# Shaping an antibody against a plasmid stabilization protein

A tyrosine, set in a helix just after a lysine and an aspartate, is the landmark of this site on a bacterial plasmid stabilization protein. The binder is an antibody Fv, with VH and VL each numbered sequentially. The structures and binding effects described here may be plausible, but all are computed and none is measured.

Target: MGKYKIEFSKPAVKDYMKLPKDYKVLVDLALLKLSEGLPVDIKPLRGEKDIYRLRVGRYRILFLIIEDTLVITKIGPRGDVYK

Starting design: VH: QVQLQQSGAELVKPGASVKLSCKASGYTSIDYIIYWVKQRPGQGLEWIGEIDPEYGITNFNEKFKSKATLTVDKSSSTAYMQLSSLTSEDSAVYYCTRGPGFEYWGQGTLVTVSA VL: DIQMTQSPASLSVSVGETVTITCRASENIYGFLAWYQQKQGKSPQLLVYAASNLADGVPSRFSGSGSGTQYSLKINSLQSEDFGSYYCQHTYDLPLTFGGGTKLEIK

Predicted complex (target, then binder):
Amino acid sequence: MGKYKIEFSKPAVKDYMKLPKDYKVLVDLALLKLSEGLPVDIKPLRGEKDIYRLRVGRYRILFLIIEDTLVITKIGPRGDVYK
Amino acid sequence: QVQLQQSGAELVKPGASVKLSCKASGYTSIDYIIYWVKQRPGQGLEWIGEIDPEYGITNFNEKFKSKATLTVDKSSSTAYMQLSSLTSEDSAVYYCTRGPGFEYWGQGTLVTVSA
Amino acid sequence: DIQMTQSPASLSVSVGETVTITCRASENIYGFLAWYQQKQGKSPQLLVYAASNLADGVPSRFSGSGSGTQYSLKINSLQSEDFGSYYCQHTYDLPLTFGGGTKLEIK
């Protein structure tokens, strides 16, 4: 039960492509760790029941866990990502 | 080819304001964040802030939050930085740079604040 | 704010030598570290991003390394066009901050 598949919503693909080069590299690494059940900076999104956020530097990655899949729904700077 | 063309040198008096421009070409300007950086002689580089030209969203170094105002004109692909209440500490070269990251830099605009 | 302490402040070396410049962050920046080269009278240019990735067009004699709070830029077999100033920068959190710079002079 330690591995998850990663999927991106269409909006999240656009968000990812807009990331700075260093953030693309480091987001890829953080998502790999998350998918393997390794320690990463996650917590439930306050006020939302099934949404989690992963912190990667100044950016936040919002995701849902659906069975064995992590669905990335949004990526953005702190503050902007919750809109 | 990606280019950031900055406005020319400014000689201004203390207490005045100045508006610097950074015209983008060679790419779709709304796709990339524009960053602003200050360089005083012998003081190195300081990040002032950034603007997402698609949404107008800004983030600032708190040191510059009351000093700098960032705007964009999408129709001309031009970003602006206005510096207010100028003092001698504001004399510097100011750069704009484009994301992703600080990969493309303008040529810089020298601002000289002199009584 | 995360402070970046860069050393040495200046360095005088001969062509063909190997140079290492270091950058220390006041707290963990998790690999969010960039290096820039600035030649006299010119804009800075990106050399390395995410600690160890070379920017496009940067010669392979440049390499970045490090993790946590300690990072280095290494220049193997220094060339005459490598003189100038070098700056590190973190992008981990706001505000983004630069190191104080290293002036590299060729003997």

Each mutant is built on the running best, initially the starting design, and compared with it. Residues marked VH or VL are the antibody's; their unmarked partners are the target's.

## 1. VH Y35H

VH Y35 lies in CDR-H1, with unknown partners because the starting design cannot be placed reliably on the target. Is Y35H predicted to make a weaker binder?

Yes, a weaker one, so it is dropped. The mutant's placement is also uncertain, leaving no contacts to explain why.

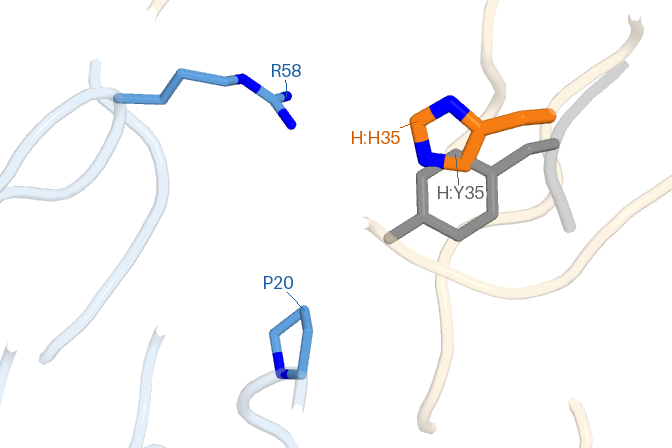
VH Y35H with target P20 and R58, showing the old side chain in gray, the new in orange and target residues in blue. In every panel, a dashed line is a polar contact in that particular model; the text counts only contacts that most of the models share.

## 2. VL F32L

VL F32, in CDR-L1, has no established contacts either. Does F32L confer improved recognition in the model?

No, predicted recognition worsens. Leucine keeps the hydrophobic character without the ring, but with no reliable pose, the ring's role is unclear.

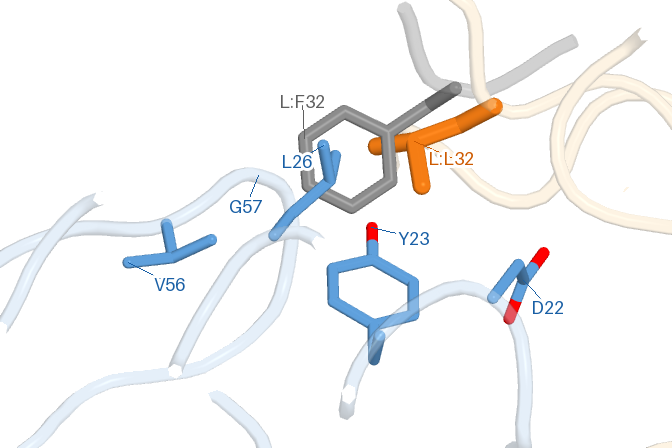
VL F32L with target D22, Y23, L26, V56 and G57.

## 3. VL Y49H

VL Y49 is a framework residue bordering CDR-L2, its partners undetermined. If Y49H were made, would predicted binding suffer?

Yes, it would. Histidine offers a smaller, more polar ring, though the pose remains too doubtful to blame that.

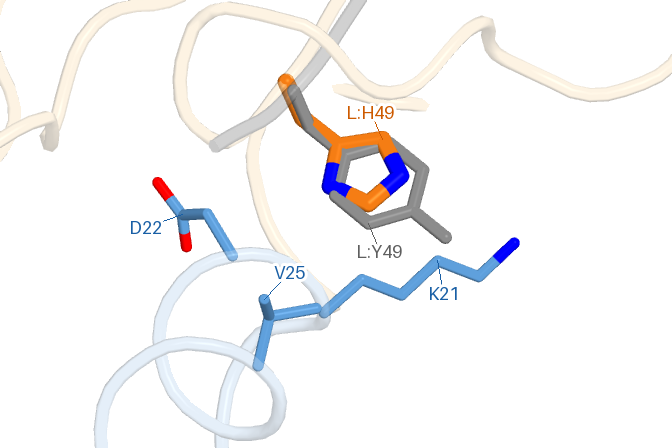
VL Y49H with target K21, D22 and V25.

## 4. VL A50K + N53L

Neither of these CDR-L2 residues has known contacts. Is A50K + N53L expected to weaken the binder?

Yes, it is predicted to be weaker. The complex stays unresolved, and the added charge cannot be judged apart from the added hydrophobic group.

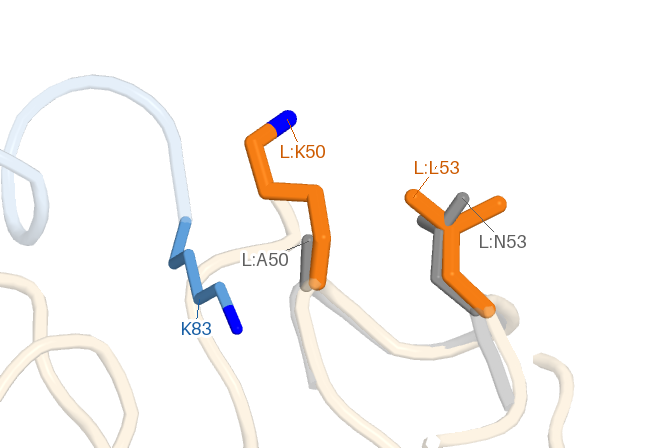
VL A50K + N53L with target K83, the old binder overlaid on the new pose.

## 5. VL D93L

VL D93 is an acid in CDR-L3 with no assignable partner. Does D93L improve predicted recognition?

No, it worsens. Losing an acid might be costly against a basic target, but no trustworthy pose supports that guess.

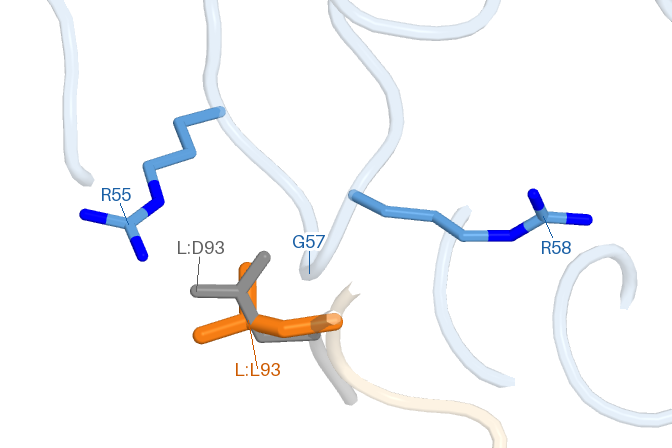
VL D93L with target R55, G57 and R58.

## 6. VL G31K + F32N

These CDR-L1 neighbors likewise lack defined contacts. Would modelled binding suffer with G31K + F32N?

Yes, it would, and the starting design remains the running best. The pair removes both a flexible glycine and an aromatic ring, and the uncertain pose implicates neither in particular.

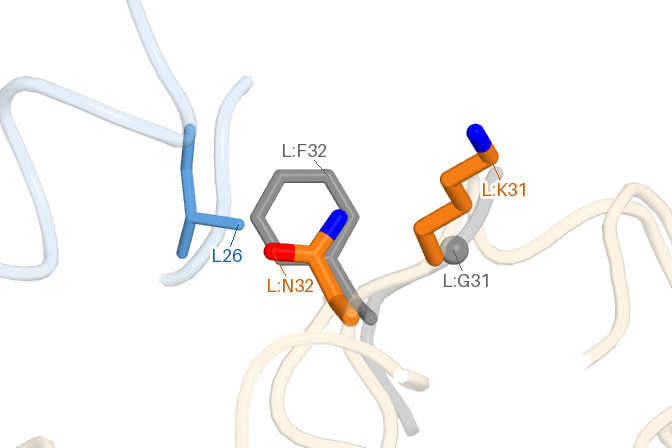
VL G31K + F32N with target L26, the old binder overlaid on the new pose.

## 7. VH E54L

VH E54 is an acid in CDR-H2, its contacts unknown. Does E54L make a weaker binder in the prediction?

Not weaker; far stronger, in fact, and it becomes the running best. The antibody now takes a credible pose, in which VH L54 only grazes K18. So light a contact cannot explain the gain, though removing an acid close to VH D52 may help the loop settle.

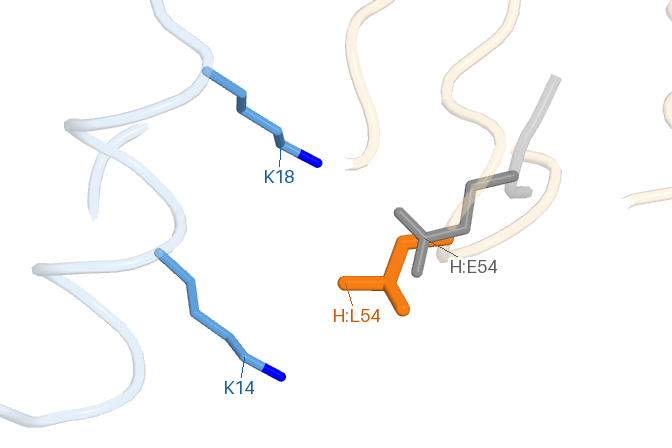
VH E54L with target K14 and K18.

## 8. VH D52Y

VH D52, in CDR-H2, forms a salt bridge with K18. Does D52Y confer better predicted recognition?

No, it becomes far worse, and the pose is no longer reliable. A bulky, neutral tyrosine cannot pair with the lysine's charge, which probably removes an anchor.

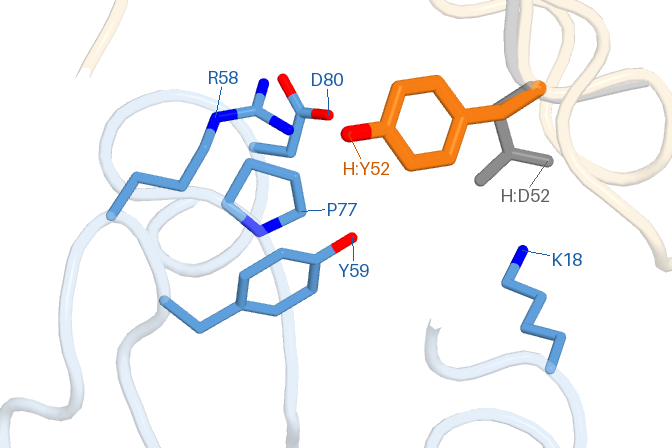
VH D52Y overlaid on the earlier pose, with target K18, R58 and D80.

## 9. VH D52Q + N59K

In CDR-H2, VH D52 pairs with K18, while VH N59 hydrogen-bonds to D80. If D52Q + N59K were made, would predicted binding suffer?

Yes, severely, and no dependable pose survives. Losing the acid again is a plausible cause, but the new lysine may share the blame.

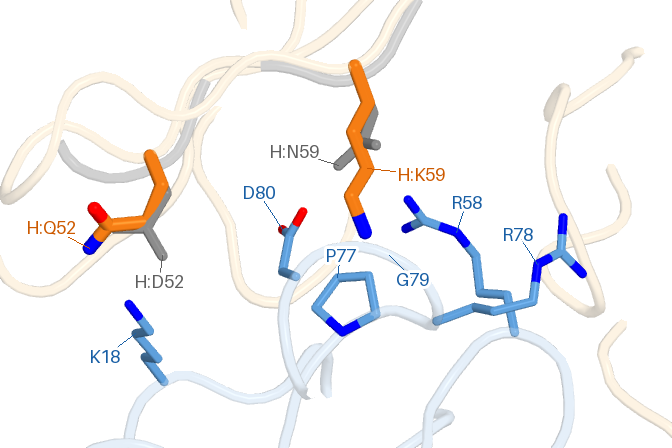
VH D52Q + N59K overlaid on the earlier pose, with target K18, R58 and D80.

## 10. VL F32L

In the running best, VL F32 rests against Y23, L26, V56 and G57. Is F32L predicted to weaken this binder?

Yes, it is weaker in the model. Leucine keeps Y23 and L26 and picks up D22, but loses V56 and G57. The broad ring seems better able to span the helix and the neighboring strand and loop.

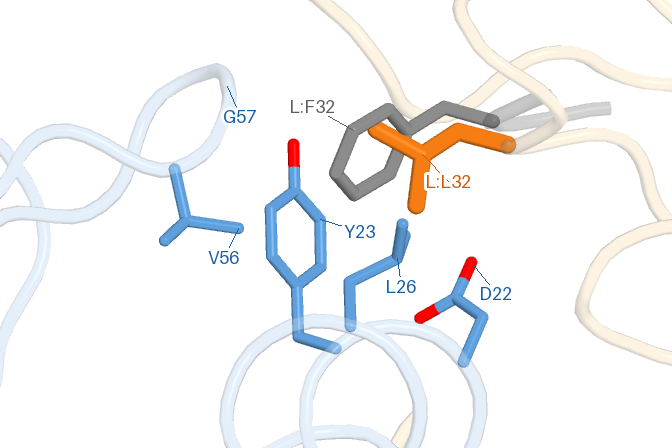
VL F32L with target D22, Y23, L26, V56 and G57.

## 11. VH I33V

VH I33, in CDR-H1, just brushes K18. Does I33V improve recognition in the model?

Yes, predicted recognition improves, and the change joins VH E54L in the running best. Valine makes no lasting contact with the target, so the contacts do not explain the gain. Shedding one carbon may ease crowding beside K18.

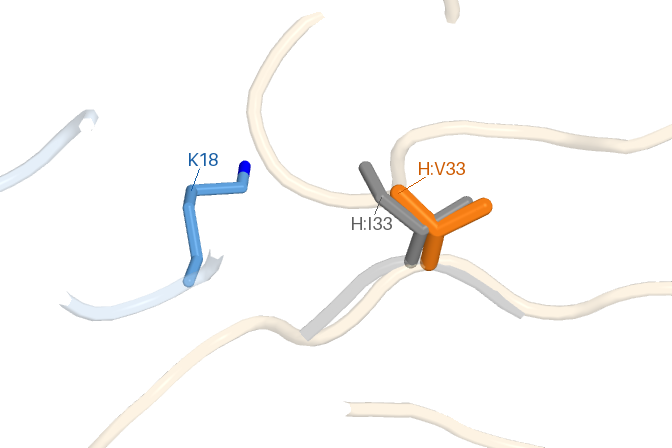
VH I33V with target K18.

## 12. VL A50M

VL A50, in CDR-L2, sits against D22 and V25. Would A50M make predicted binding suffer?

Yes, greatly, and the placement becomes uncertain. The helix probably leaves room for little more than a methyl group, which would also fit the earlier paired mutant with lysine here.

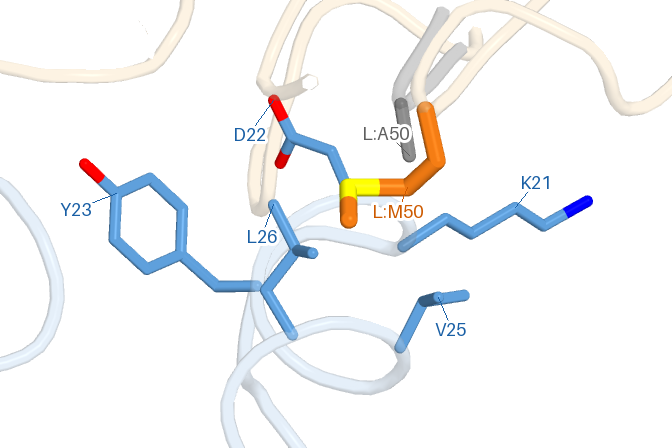
VL A50M overlaid on the earlier pose, with target D22, V25 and L26.

## 13. VH D52Y

With VH V33 in place, VH D52 still forms its salt bridge to K18. Is D52Y expected to give a weaker binder here?

Yes, a far weaker one, with no convincing pose. Trimming position 33 apparently does not make up for the lost charge pair.

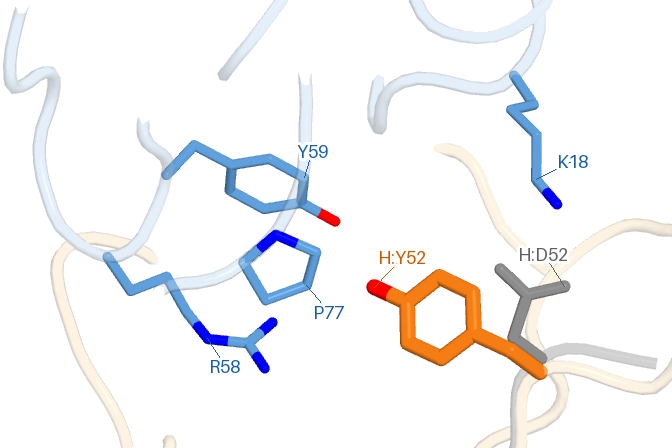
VH D52Y overlaid on the earlier pose, with target K18, R58 and Y59.

## 14. VH S29F

VH S29, in CDR-H1, has no consistent contact with the target. Does S29F confer improved predicted recognition?

No, it worsens sharply, and the pose becomes unreliable. No lost contact of the serine explains this. A large ring might distort the loop that presents VH I30 and Y32 to the target.

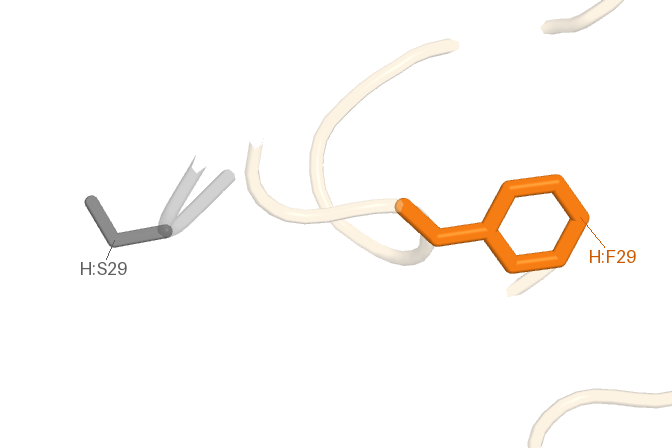
VH S29F overlaid on the earlier pose, with no target residue close enough to draw.

## 15. VH G101S

VH G101, in CDR-H3, lightly touches P20 and K21. If G101S were made, would modelled binding suffer?

Yes, badly. Serine lies against D22 and hydrogen-bonds to it, and VL A50 gains L26. However, VH I30 loses M17 and K18, and VH Y32 loses K18. Even a small side chain here seems to shift the antibody, costing more than the new bond returns.

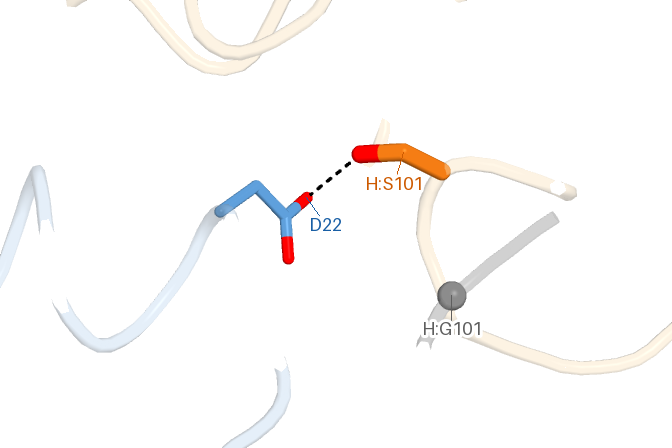
VH G101S with target D22, the old binder overlaid on the new pose.

## 16. VL Y30D + L96I

VL Y30, in CDR-L1, skims L26, and VL L96, in CDR-L3, skims R58. Is Y30D + L96I predicted to make a weaker binder?

Not weaker but stronger, and both changes enter the running best. The new residues keep the same faint contacts, which leaves the gain unexplained. An extra acid may suit this basic target, but neither change can be credited alone.

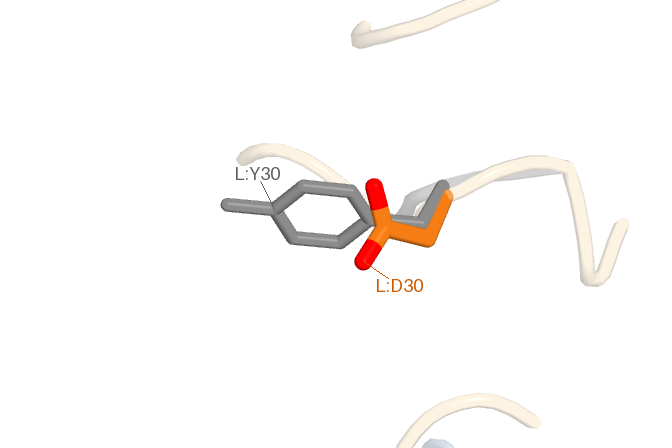
VL Y30D at close range, with no target residue near enough to draw.

## 17. VH D52Y

VH D52 still pairs with K18, but now also lies near the like charge of D80. Does D52Y improve predicted recognition in this setting?

No, it is far worse, and the model cannot place the antibody with confidence. The salt bridge appears to matter more than any repulsion from D80, although tyrosine's bulk may also hurt.

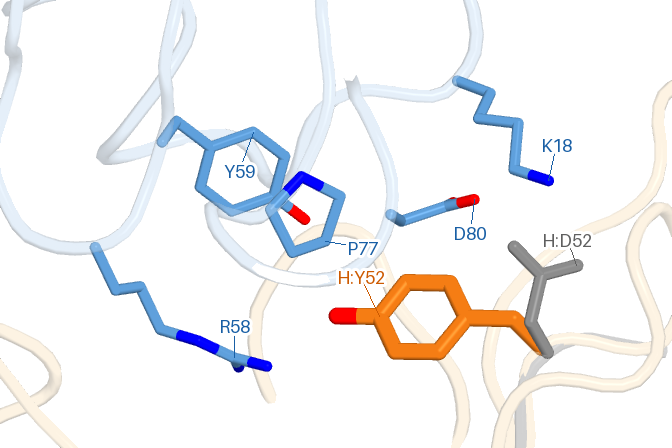
VH D52Y overlaid on the earlier pose, with target K18, R58 and D80.

## 18. VH G101F

VH G101 makes only glancing contact with P20 and K21. Would predicted binding suffer with G101F?

Yes, heavily. Phenylalanine finds hydrophobic partners in L26 and L29, but the antibody sits in a different pose. As with serine, the original arrangement seems to have no room for a side chain.

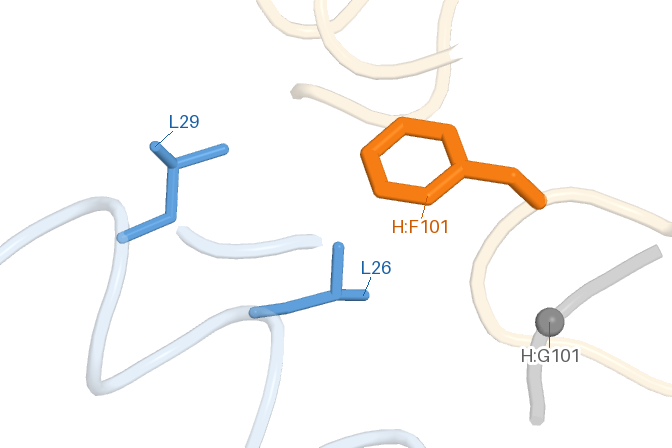
VH G101F with target L26 and L29, the old binder overlaid on the new pose.

## The resulting design

The best design overall carries VH I33V + E54L and VL Y30D + L96I. It is predicted to bind far better than the start, with a confidently modelled interface.

Final design: VH: QVQLQQSGAELVKPGASVKLSCKASGYTSIDYVIYWVKQRPGQGLEWIGEIDPLYGITNFNEKFKSKATLTVDKSSSTAYMQLSSLTSEDSAVYYCTRGPGFEYWGQGTLVTVSA VL: DIQMTQSPASLSVSVGETVTITCRASENIDGFLAWYQQKQGKSPQLLVYAASNLADGVPSRFSGSGSGTQYSLKINSLQSEDFGSYYCQHTYDLPITFGGGTKLEIK

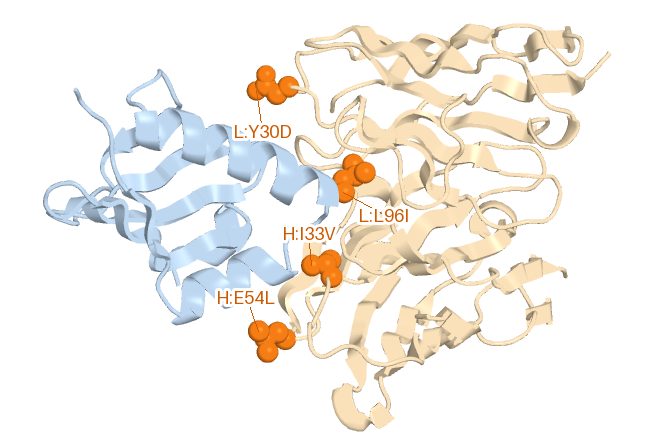
The final complex, with the target pale blue, the binder pale orange and the side chains that differ from the start as orange spheres.

## What the target wants

The predictions favor acids opposite the target's basic residues: VH D52 at K18, VH E50 at R58, and VH E103 and VL D56 at K21. Of these, only VH D52 is tested, and every mutant replacing it fares far worse.

They also favor a broad aromatic ring at VL 32, covering D22, Y23, L26, V56 and G57. Beside it, VL T91 hydrogen-bonds to D22, while VL T91 and Y92 form hydrogen bonds involving backbone with Y23, and VL Y92 another with R58. Largely nonpolar side chains complete the interface: VH I30 on M17 and K18, VH Y32 on K18, VH P100 and VL Y49 on K21, VH I57 on D80, and VL L94 on R58.

The models argue against bulk at VL A50 or VH S29, and against giving VH G101 a side chain, even one that gains a hydrogen bond. The changes they favor lie at the margins, touch the target lightly or not at all, and leave the central contacts in place.